# Covering the Helical Face and Loop of an Xre/MbcA/ParS-like Toxin-Binding Domain

## The surface and the starting binder

The target is the antitoxin Xre/MbcA/ParS-like toxin-binding domain-containing protein from Luteibacter yeojuensis. The binder is an antibody Fv that covers a mostly helical face. One part of this face is a nonpolar patch of Ala10, Ile13 and Trp23, edged by Asp14 and Arg19. Another is a helix presenting Leu52, Ile56 and Ala59, with Glu55 and Glu60 alongside. Between them runs the loop from Asp27 to Gly31, which offers backbone groups as well as small side chains.

Target sequence: MDMLAVLDQASRIDPDRGRVYRWYADDPIAGLGDRTAADLVRAGETSRLLALLREIEAAERSARHVRGK

Starting design, VH and VL: VH: EVQLVESGGGLVQPGGSLRLSCAASGFSFGSRYNHWVRQAPGKGLEWVAGIDTNDGSTYYADSVKGRFTISADTSKNTAYLQMNSLRAEDTAVYYCARVDYLERGLLAYWGQGTLVTVSS VL: DIQMTQSPSSLSASVGDRVTITCRASQDISNWLAWYQQKPGKAPKLLISWASSLESGVPSRFSGSGSGTDFTLTISSLQPEDFATYYCQQFRDLPLTFGQGTKVEIK

Predicted structure:
Amino acid sequence: MDMLAVLDQASRIDPDRGRVYRWYADDPIAGLGDRTAADLVRAGETSRLLALLREIEAAERSARHVRGK
Amino acid sequence: EVQLVESGGGLVQPGGSLRLSCAASGFSFGSRYNHWVRQAPGKGLEWVAGIDTNDGSTYYADSVKGRFTISADTSKNTAYLQMNSLRAEDTAVYYCARVDYLERGLLAYWGQGTLVTVSS
Amino acid sequence: DIQMTQSPSSLSASVGDRVTITCRASQDISNWLAWYQQKPGKAPKLLISWASSLESGVPSRFSGSGSGTDFTLTISSLQPEDFATYYCQQFRDLPLTFGQGTKVEIK
């Protein structure tokens, strides 16, 4: 449940499932103690991670709109 | 262990060209945004260019737009900065920097820098 | 473009002093603010992300605060290795922009 929610939210930023899954499992996250997304979910911090991902998605959407690509 | 290594700096005359490279190693994930940041002697940090390797979008500071071209070869995990029509004010140490995978501008990883000197 | 203004441009302090550096954004950037430390001859090093989050390996005497347009970096008890130049950077929008830097020197 929590893993799928994180993967779904991250996929709004990058639709490539393989990269998103690799990020979830392997990539340390700056500002969150260099822990992976999987580590944060395991530690019960899923809501904090989802909030961060929603902020990133919103900024990404605004940037693409402004530059008119 | 993550490492970024710049190369290609040197001495060049005004109007000349140089190509900088940034080779990345030790990443377990593909980095999405690659950036160049420069620092003129005794001065602050100035963002120069960025590329989103997911869709190939490129971004430039106004001071270099039309003269510099950022590119990447994801198969070599390497980013490039082609600098044309160089001016004295382009003299700087050029750093490559990379972000976290999903974020675009938080510069978590930096290379050692490569010096570009443009002198008449 | 978002302009970042740091204050002061330089300061002199003694080991053990509390040091405060401020950074102001020309528009609301929420918490999309980073702090970097740069020592002479070295690349910048990320200290603080998301306005207040300490990066791994950064001593606990460093702290960041603020949101919106006004941000602060604090060193609670300055150490000899902290004499460096500090930059704030917004990462909300492209172009990425930095403050002009604050040089912290020994008194």

Binder residues carry the prefix H: (heavy chain) or L: (light chain), numbered sequentially along each chain; residues without a prefix belong to the target. Structures and effects alike are computed by a prediction model, and no experiment has confirmed them.

In the starting model, heavy-chain CDR3 lies over the nonpolar patch and the loop, while light-chain CDR1 and CDR2 cover the second helix and reach Gly31.

## Trial 1: H:F29I, H:Y101N and H:L102V

Carrying H:F29I, H:Y101N and H:L102V, the binder forms a predicted interaction with the target that is far weaker than that of the running best, here the starting design. H:Phe29, in CDR1, packs against Asp27. In CDR3, H:Tyr101 hydrogen-bonds to Asp14 and Arg19 and lies against Trp23, while H:Leu102 covers Ala10, Ile13 and Trp23. The model gives none of the three replacements a reliable position. All are smaller than the originals, so lost coverage of the patch is a likely reason, though the trial cannot divide the blame. The starting design stays the running best.

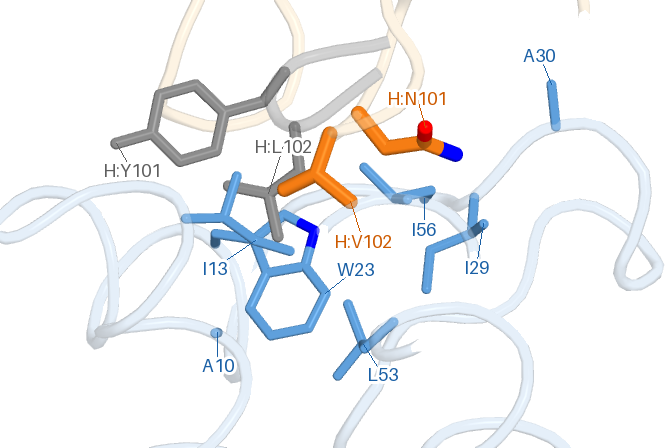
Close-up of H:Y101N and H:L102V near target residues Ala10, Ile13 and Trp23, with the old side chains gray, the new ones orange and the target's residues blue. Each close-up shows one of several predicted models, with close polar atoms joined by dashes; the text follows the consensus of the predictions, so the two can differ.

## Trial 2: H:G56S, H:Y59F and H:R104K

Together, H:G56S, H:Y59F and H:R104K make predicted binding weaker. H:Gly56, in CDR2, has no lasting contact with the target to begin with. H:Tyr59, also in CDR2, rests on Arg67, and H:Arg104, in CDR3, lies along Ala59 and Ala63. These are conservative swaps: phenylalanine keeps the ring but drops the hydroxyl, and lysine keeps the positive charge. The model does not place the new side chains with confidence, so the contacts do not show which swap matters. The running best is unchanged.

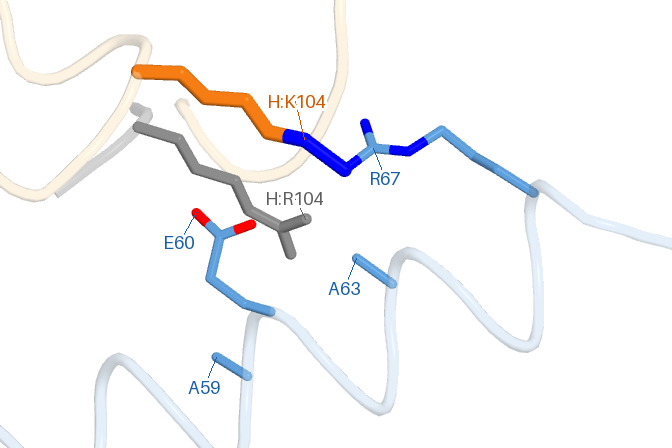
Close-up of H:R104K near target residues Ala59, Glu60, Ala63 and Arg67.

## Trial 3: H:N54Q, H:Y59Q and H:R104F

Binding is evaluated for H:N54Q, H:Y59Q and H:R104F as a set, which is predicted to hurt it. H:Asn54, in CDR2, hydrogen-bonds to Asp14; its replacement is one carbon longer with the same amide. H:Tyr59 loses its aromatic ring over Arg67, and H:Arg104 trades a charged chain beside Ala59 and Ala63 for a neutral ring. None of the new side chains settles into a dependable position. Loss of the ring at 59 may contribute, but the three effects cannot be separated. The starting design remains the running best.

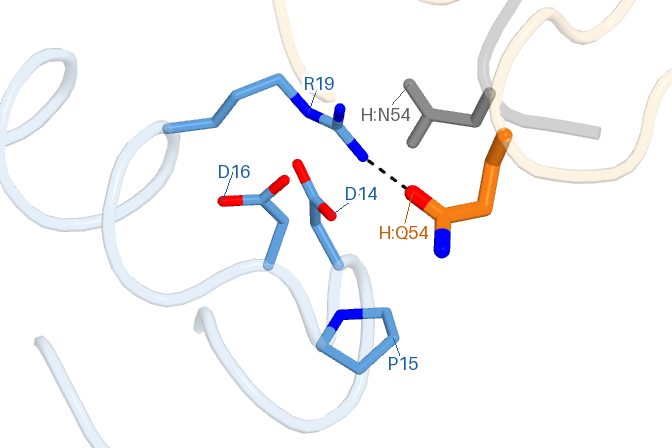
Close-up of H:N54Q near target residues Asp14, Pro15, Asp16 and Arg19.

## Trial 4: H:Y101A

Taken alone, the H:Y101A variant may well bind the target less tightly than the running best, by this prediction. Here a single position in CDR3 is isolated. H:Tyr101 combines hydrogen bonds to Asp14 and Arg19 with packing on both of them and on Trp23. Alanine has neither a hydroxyl nor a ring, so it cannot replace either kind of contact, which probably explains the loss. Its own pose is uncertain in the model. Tyrosine stays in the running best.

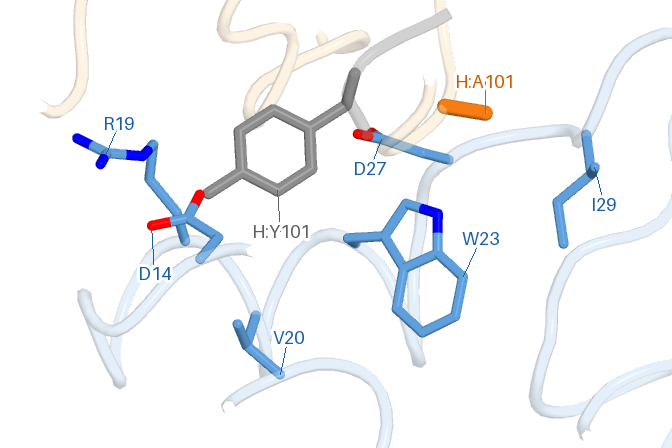
Close-up of H:Y101A near target residues Asp14, Arg19, Trp23 and Asp27.

## Trial 5: H:L106I and L:R92Q

Carrying H:L106I and L:R92Q, the binder forms an interaction with the target that is predicted to be weaker than that of the running best. Both positions sit in CDR3 loops and make only light contact beforehand: H:Leu106 with Ala30, L:Arg92 with Ala59. Isoleucine is the same size as leucine but branches differently, while glutamine removes a positive charge. The model leaves both replacements without a trustworthy position, and such slender starting contacts do not account for the result. Neither edit is kept.

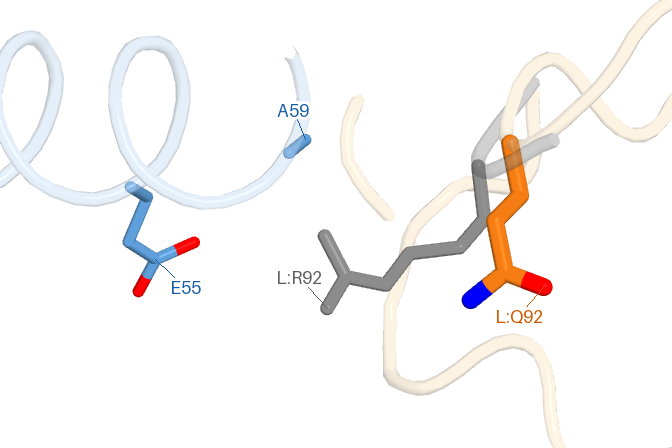
Close-up of L:R92Q near target residues Glu55 and Ala59.

## Trial 6: H:Y101L, H:L102T and L:E55R

H:Y101L, H:L102T and L:E55R together make predicted binding weaker. Leucine at 101 keeps some nonpolar bulk but has no hydroxyl to bond with Asp14 or Arg19. Threonine at 102 puts a smaller, more polar side chain where leucine covers Ala10, Ile13 and Trp23. In light-chain CDR2, L:Glu55 hydrogen-bonds to the backbone of Gly31 but also sits near the like-charged Asp34; arginine reverses that charge. Any benefit from the reversal is not enough to rescue the set. The model does not fix the new side chains in place, and the running best holds.

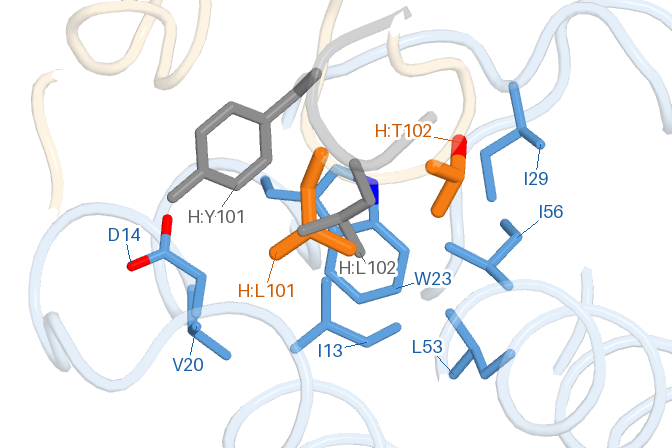
Close-up of H:Y101L and H:L102T near target residues Ile13, Asp14, Trp23 and Leu53.

## Trial 7: L:S53A, L:R92Y and L:D93S

Binding is evaluated for L:S53A, L:R92Y and L:D93S in combination, which is predicted to hurt it. L:Ser53, in CDR2, hydrogen-bonds through its side chain to the backbone of Gly31 and packs there. Alanine cannot make that bond, a plausible part of the loss. In CDR3, L:Arg92 only grazes Ala59 and L:Asp93 has no stable contact. The new poses are all uncertain, so the share of each edit is unknown. The starting design is still the running best.

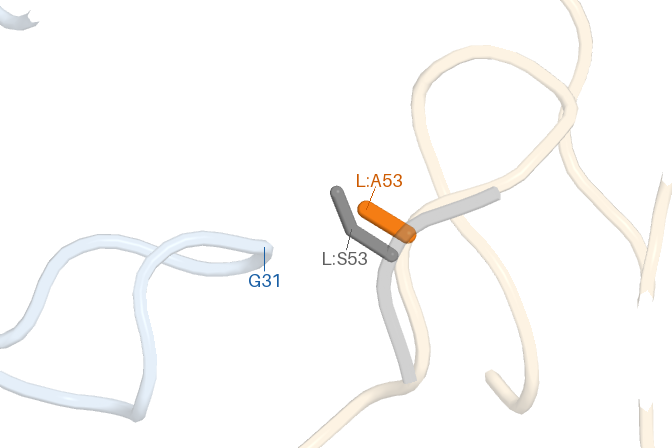
Close-up of L:S53A near target residue Gly31.

## Trial 8: L:W32F

Taken alone, the L:W32F variant may well bind the target more tightly than the running best, by this prediction. In light-chain CDR1, the smaller phenylalanine keeps the packing of tryptophan on Glu55, Ile56 and Ala59. Nearby, L:Trp50 gains packing on Ile56 and H:Arg104 moves from Ala63 to Glu60. The hydrogen bond from H:Tyr33 to Glu60 and the packing of H:Ser57 on Lys69 disappear. A less bulky ring may let its neighbors fit better around the helix. L:Phe32 is carried forward in the new running best.

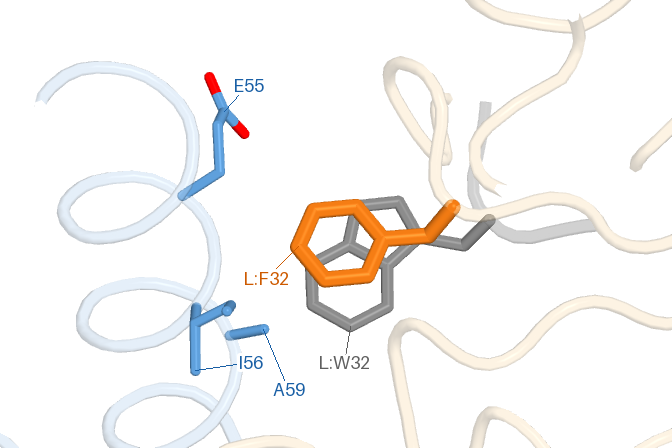
Close-up of L:W32F near target residues Glu55, Ile56 and Ala59.

## Trial 9: H:D100N, H:Y101F and L:F32W

Carrying H:D100N, H:Y101F and L:F32W, the binder forms an interaction with the target that is predicted to be weaker than that of the running best. H:Asn100 hydrogen-bonds to the backbone of Pro28, where H:Asp100 bonds to that of Ala30. H:Phe101 still packs on Asp14, Arg19 and Trp23, and adds Val20, but without the hydroxyl both hydrogen bonds go. L:Trp32 restores the original residue and touches the same three target residues, while L:Trp50 loses Ile56. H:Arg32 and H:Tyr33 gain hydrogen bonds, to the backbone of Ile13 and to Glu60, without offsetting the loss. The missing bonds at 101 are a likely contributor, not a proven sole cause. None of these edits is kept.

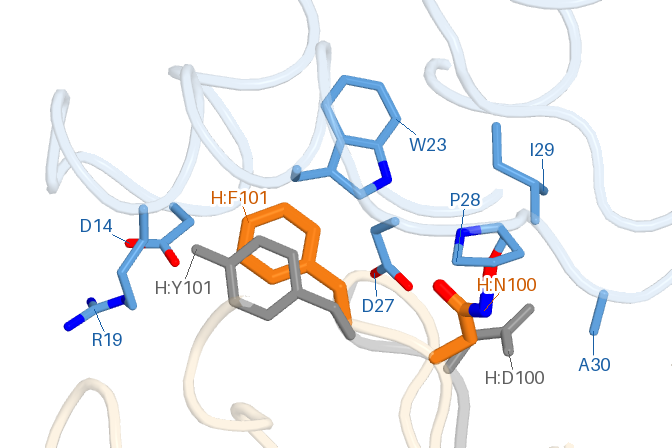
Close-up of H:D100N and H:Y101F near target residues Asp14, Arg19, Trp23, Pro28 and Ala30.

## Trial 10: H:V99T

H:V99T makes predicted binding stronger. This residue, at the start of heavy-chain CDR3, has no steady contact with the target as either valine or threonine, so any benefit must be indirect. Elsewhere, H:Asn54 gains packing on Arg19, and H:Tyr59 packs on Arg67. H:Asp52 no longer sits near the like-charged Glu60, while H:Asp100 loses its packing on Ala30. These shifts accompany the edit but do not establish how it works. H:Thr99 joins L:Phe32 in the running best.

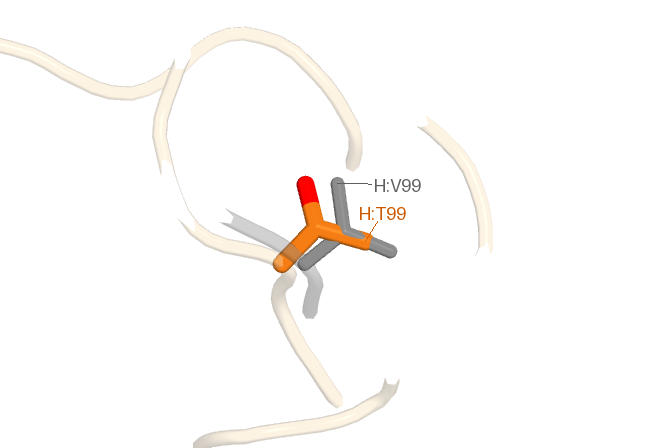
Close-up of H:V99T, with no target residue close enough to be drawn.

## Trial 11: H:N54W and L:W50V

Binding is evaluated for H:N54W with L:W50V, a pair predicted to hurt it. In heavy-chain CDR2, tryptophan at 54 packs on Ile13, Asp14 and Arg19 but gives up asparagine's hydrogen bond to Asp14. In light-chain CDR2, L:Trp50 covers Leu52 and Ile56, whereas valine makes only slight contact with Gly31. L:Glu55 also loses its bond to the Gly31 backbone. Valine is probably too small to cover the helix as tryptophan does, though the pairing leaves the cause open. The running best keeps H:Asn54 and L:Trp50.

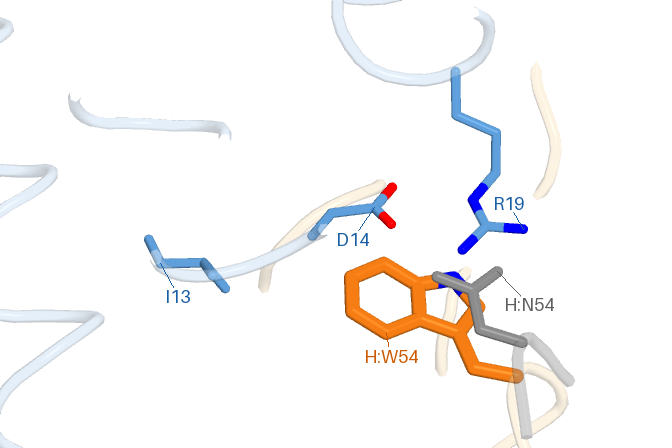
Close-up of H:N54W near target residues Ile13, Asp14 and Arg19.

## Trial 12: H:L106R, L:E55H and L:R92K

Taken together, H:L106R, L:E55H and L:R92K may well bind the target less tightly than the running best, by this prediction. H:Arg106 brushes Ile29, Ala30 and Gly31, a slightly wider reach than leucine has. L:His55 packs on Ala30 in place of glutamate's hydrogen bond to the Gly31 backbone, and it ends the like-charge approach to Asp34. L:Lys92 retains a faint contact with Ala59 but loses the one with Ser62. H:Asp100 gains packing on Ile29. These mixed changes do not explain the loss, and the running best stands.

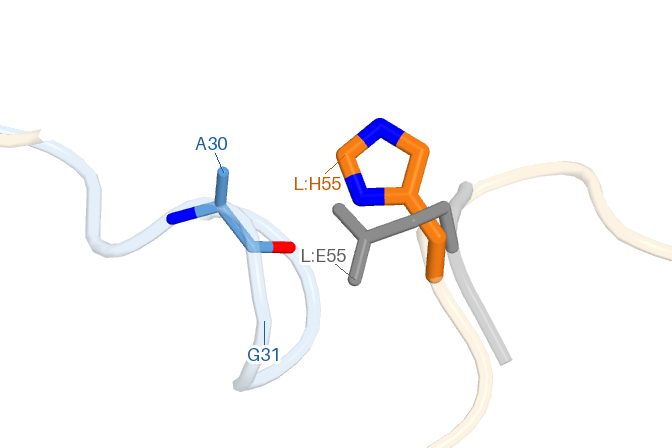
Close-up of L:E55H near target residues Ala30 and Gly31.

## Trial 13: H:D100N and L:E55Q

Carrying H:D100N and L:E55Q, the binder forms an interaction with the target that is predicted to be stronger than that of the running best. H:Asn100 packs on Pro28 and gives up aspartate's hydrogen bond to the Ala30 backbone. H:Glu103 now takes a bond to that backbone, and shifts its packing from Ile56 to Ile29 and Ala30. L:Gln55 packs on Ala30, losing glutamate's bond to Gly31 but also its like charge near Asp34. Relief of that repulsion may help, though the two edits are not separated. Both are carried forward.

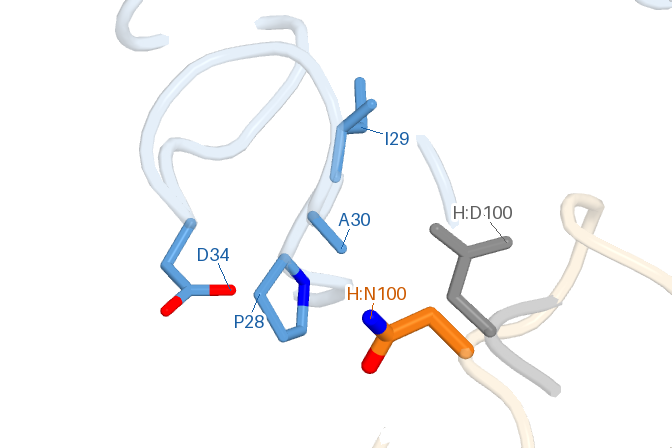
Close-up of H:D100N near target residues Pro28, Ile29, Ala30 and Asp34.

## Trial 14: H:Y59W, L:N31T and L:S56A

H:Y59W, L:N31T and L:S56A together make predicted binding stronger. The contacts offer little explanation. In heavy-chain CDR2, H:Tyr59 has only a slight touch on Arg67, and tryptophan has no steady contact at all. L:Asn31, in CDR1, is free of the target both before and after it becomes threonine. In CDR2, L:Ser56 lightly meets Gly33 and Asp34, and alanine keeps only the latter. The benefit may be indirect, and it belongs to the set. All three edits enter the running best.

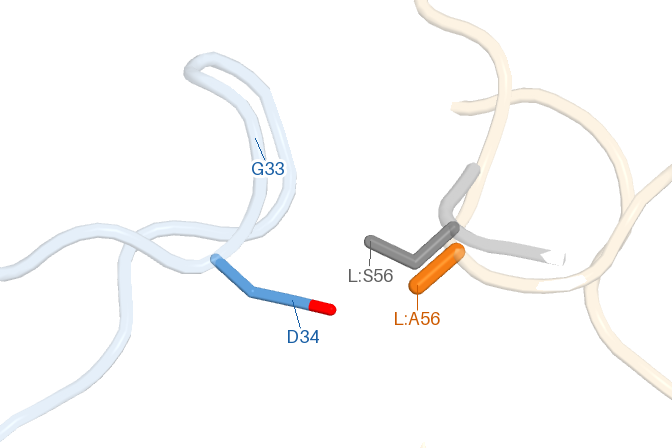
Close-up of L:S56A near target residues Gly33 and Asp34.

## Trial 15: H:G30Y, H:N100T and H:L102F

Binding is evaluated for H:G30Y, H:N100T and H:L102F as a group, which is predicted to help it. In heavy-chain CDR1, H:Gly30 uses its backbone to hydrogen-bond to Asp27; tyrosine packs on Arg22 instead. H:Thr100 preserves the packing on Pro28. H:Phe102 reaches Ala10, Ile13, Asp14, Trp23 and Leu53, whereas leucine meets only Ile13 and Trp23 in the running best. L:Ser49 loses a bond to the Ala30 backbone. The larger aromatic side chain at 102 probably fills the nonpolar patch better, but the other edits may share in the gain. All three go into the new running best.

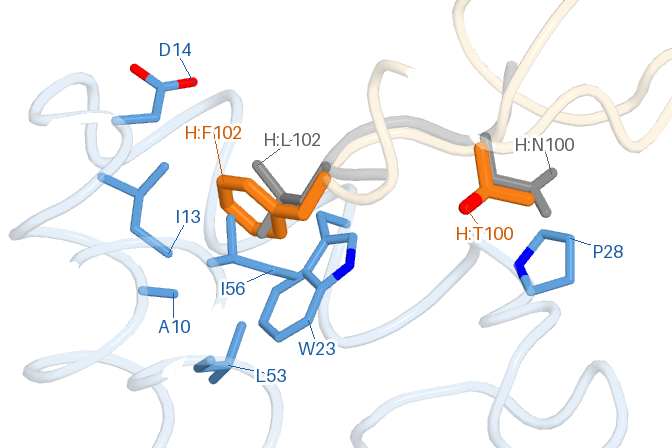
Close-up of H:N100T and H:L102F near target residues Ala10, Ile13, Trp23, Pro28 and Leu53.

## Trial 16: H:Y101H

Taken alone, the H:Y101H variant may well bind the target far less tightly than the running best, by this prediction. Histidine retains a hydrogen bond to Asp14 and packing on Arg19 and Trp23, but loses the bond to Arg19. H:Asn54 gains a bond to Asp14, while H:Tyr30 loses its packing on Arg22. The lost Arg19 bond is a reasonable partial explanation; with so much contact retained, the size of the drop is not fully accounted for. H:Tyr101 stays.

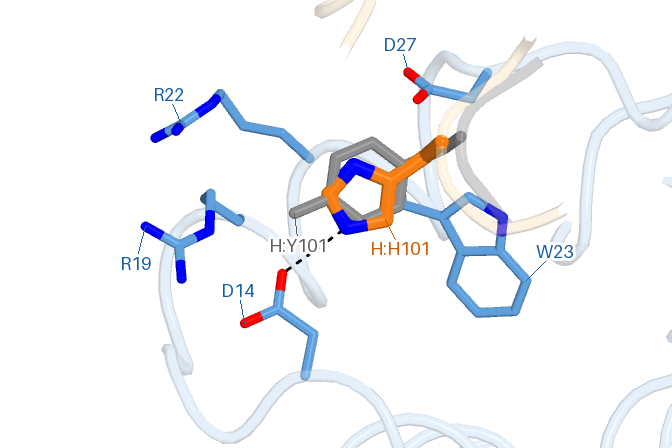
Close-up of H:Y101H near target residues Asp14, Arg19, Arg22 and Trp23.

## The best design

The design reached with H:G30Y, H:N100T and H:L102F is the overall best, and its binding is predicted to be far stronger than that of the start. It carries H:G30Y, H:Y59W, H:V99T, H:D100T and H:L102F, with L:N31T, L:W32F, L:E55Q and L:S56A.

Best design, VH and VL: VH: EVQLVESGGGLVQPGGSLRLSCAASGFSFYSRYNHWVRQAPGKGLEWVAGIDTNDGSTWYADSVKGRFTISADTSKNTAYLQMNSLRAEDTAVYYCARTTYFERGLLAYWGQGTLVTVSS VL: DIQMTQSPSSLSASVGDRVTITCRASQDISTFLAWYQQKPGKAPKLLISWASSLQAGVPSRFSGSGSGTDFTLTISSLQPEDFATYYCQQFRDLPLTFGQGTKVEIK

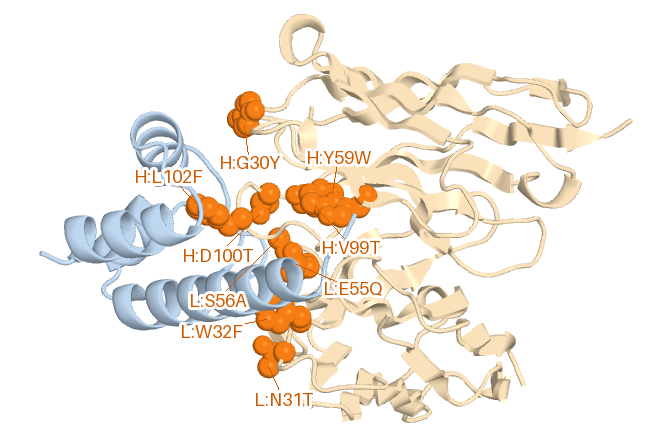
The whole final complex, with the target pale blue, the binder pale orange and the side chains that differ from the start shown as orange spheres.

## What this target wants from a binder

The predictions favor tyrosine at H:101 most clearly. It joins hydrogen bonding to Asp14 and Arg19 with packing on Trp23, and none of the five replacements tried is favored; alanine and histidine fail even alone. Next to it, H:102 should be large and nonpolar. Phenylalanine appears in a favored set, valine and threonine in unfavorable ones.

On the second helix, phenylalanine at L:32 is favored on its own over tryptophan. L:Trp50 covers Leu52 and Ile56, and shrinking it looks risky, though valine was tried only alongside another edit.

Around the loop, polar side chains that reach backbone groups suit the site: L:Ser53 to Gly31, L:Gln55 to Ala30, and H:Glu103 to both. At L:55, neutral glutamine is the favored choice so far, while arginine and histidine appear only in losing sets. H:100 tolerates asparagine or threonine in favored sets, so asparagine's presence in a losing one does not rule it out.

Keep H:Arg104 and L:Arg92 unless a change can be tested singly, since every set replacing them is predicted to be worse. The main things to avoid are trimming the aromatic core, removing the hydroxyl at H:101, and placing negative charge near Asp34. Favored edits at H:99, H:59 and L:31 lack steady target contacts, so they are best kept as useful but unexplained.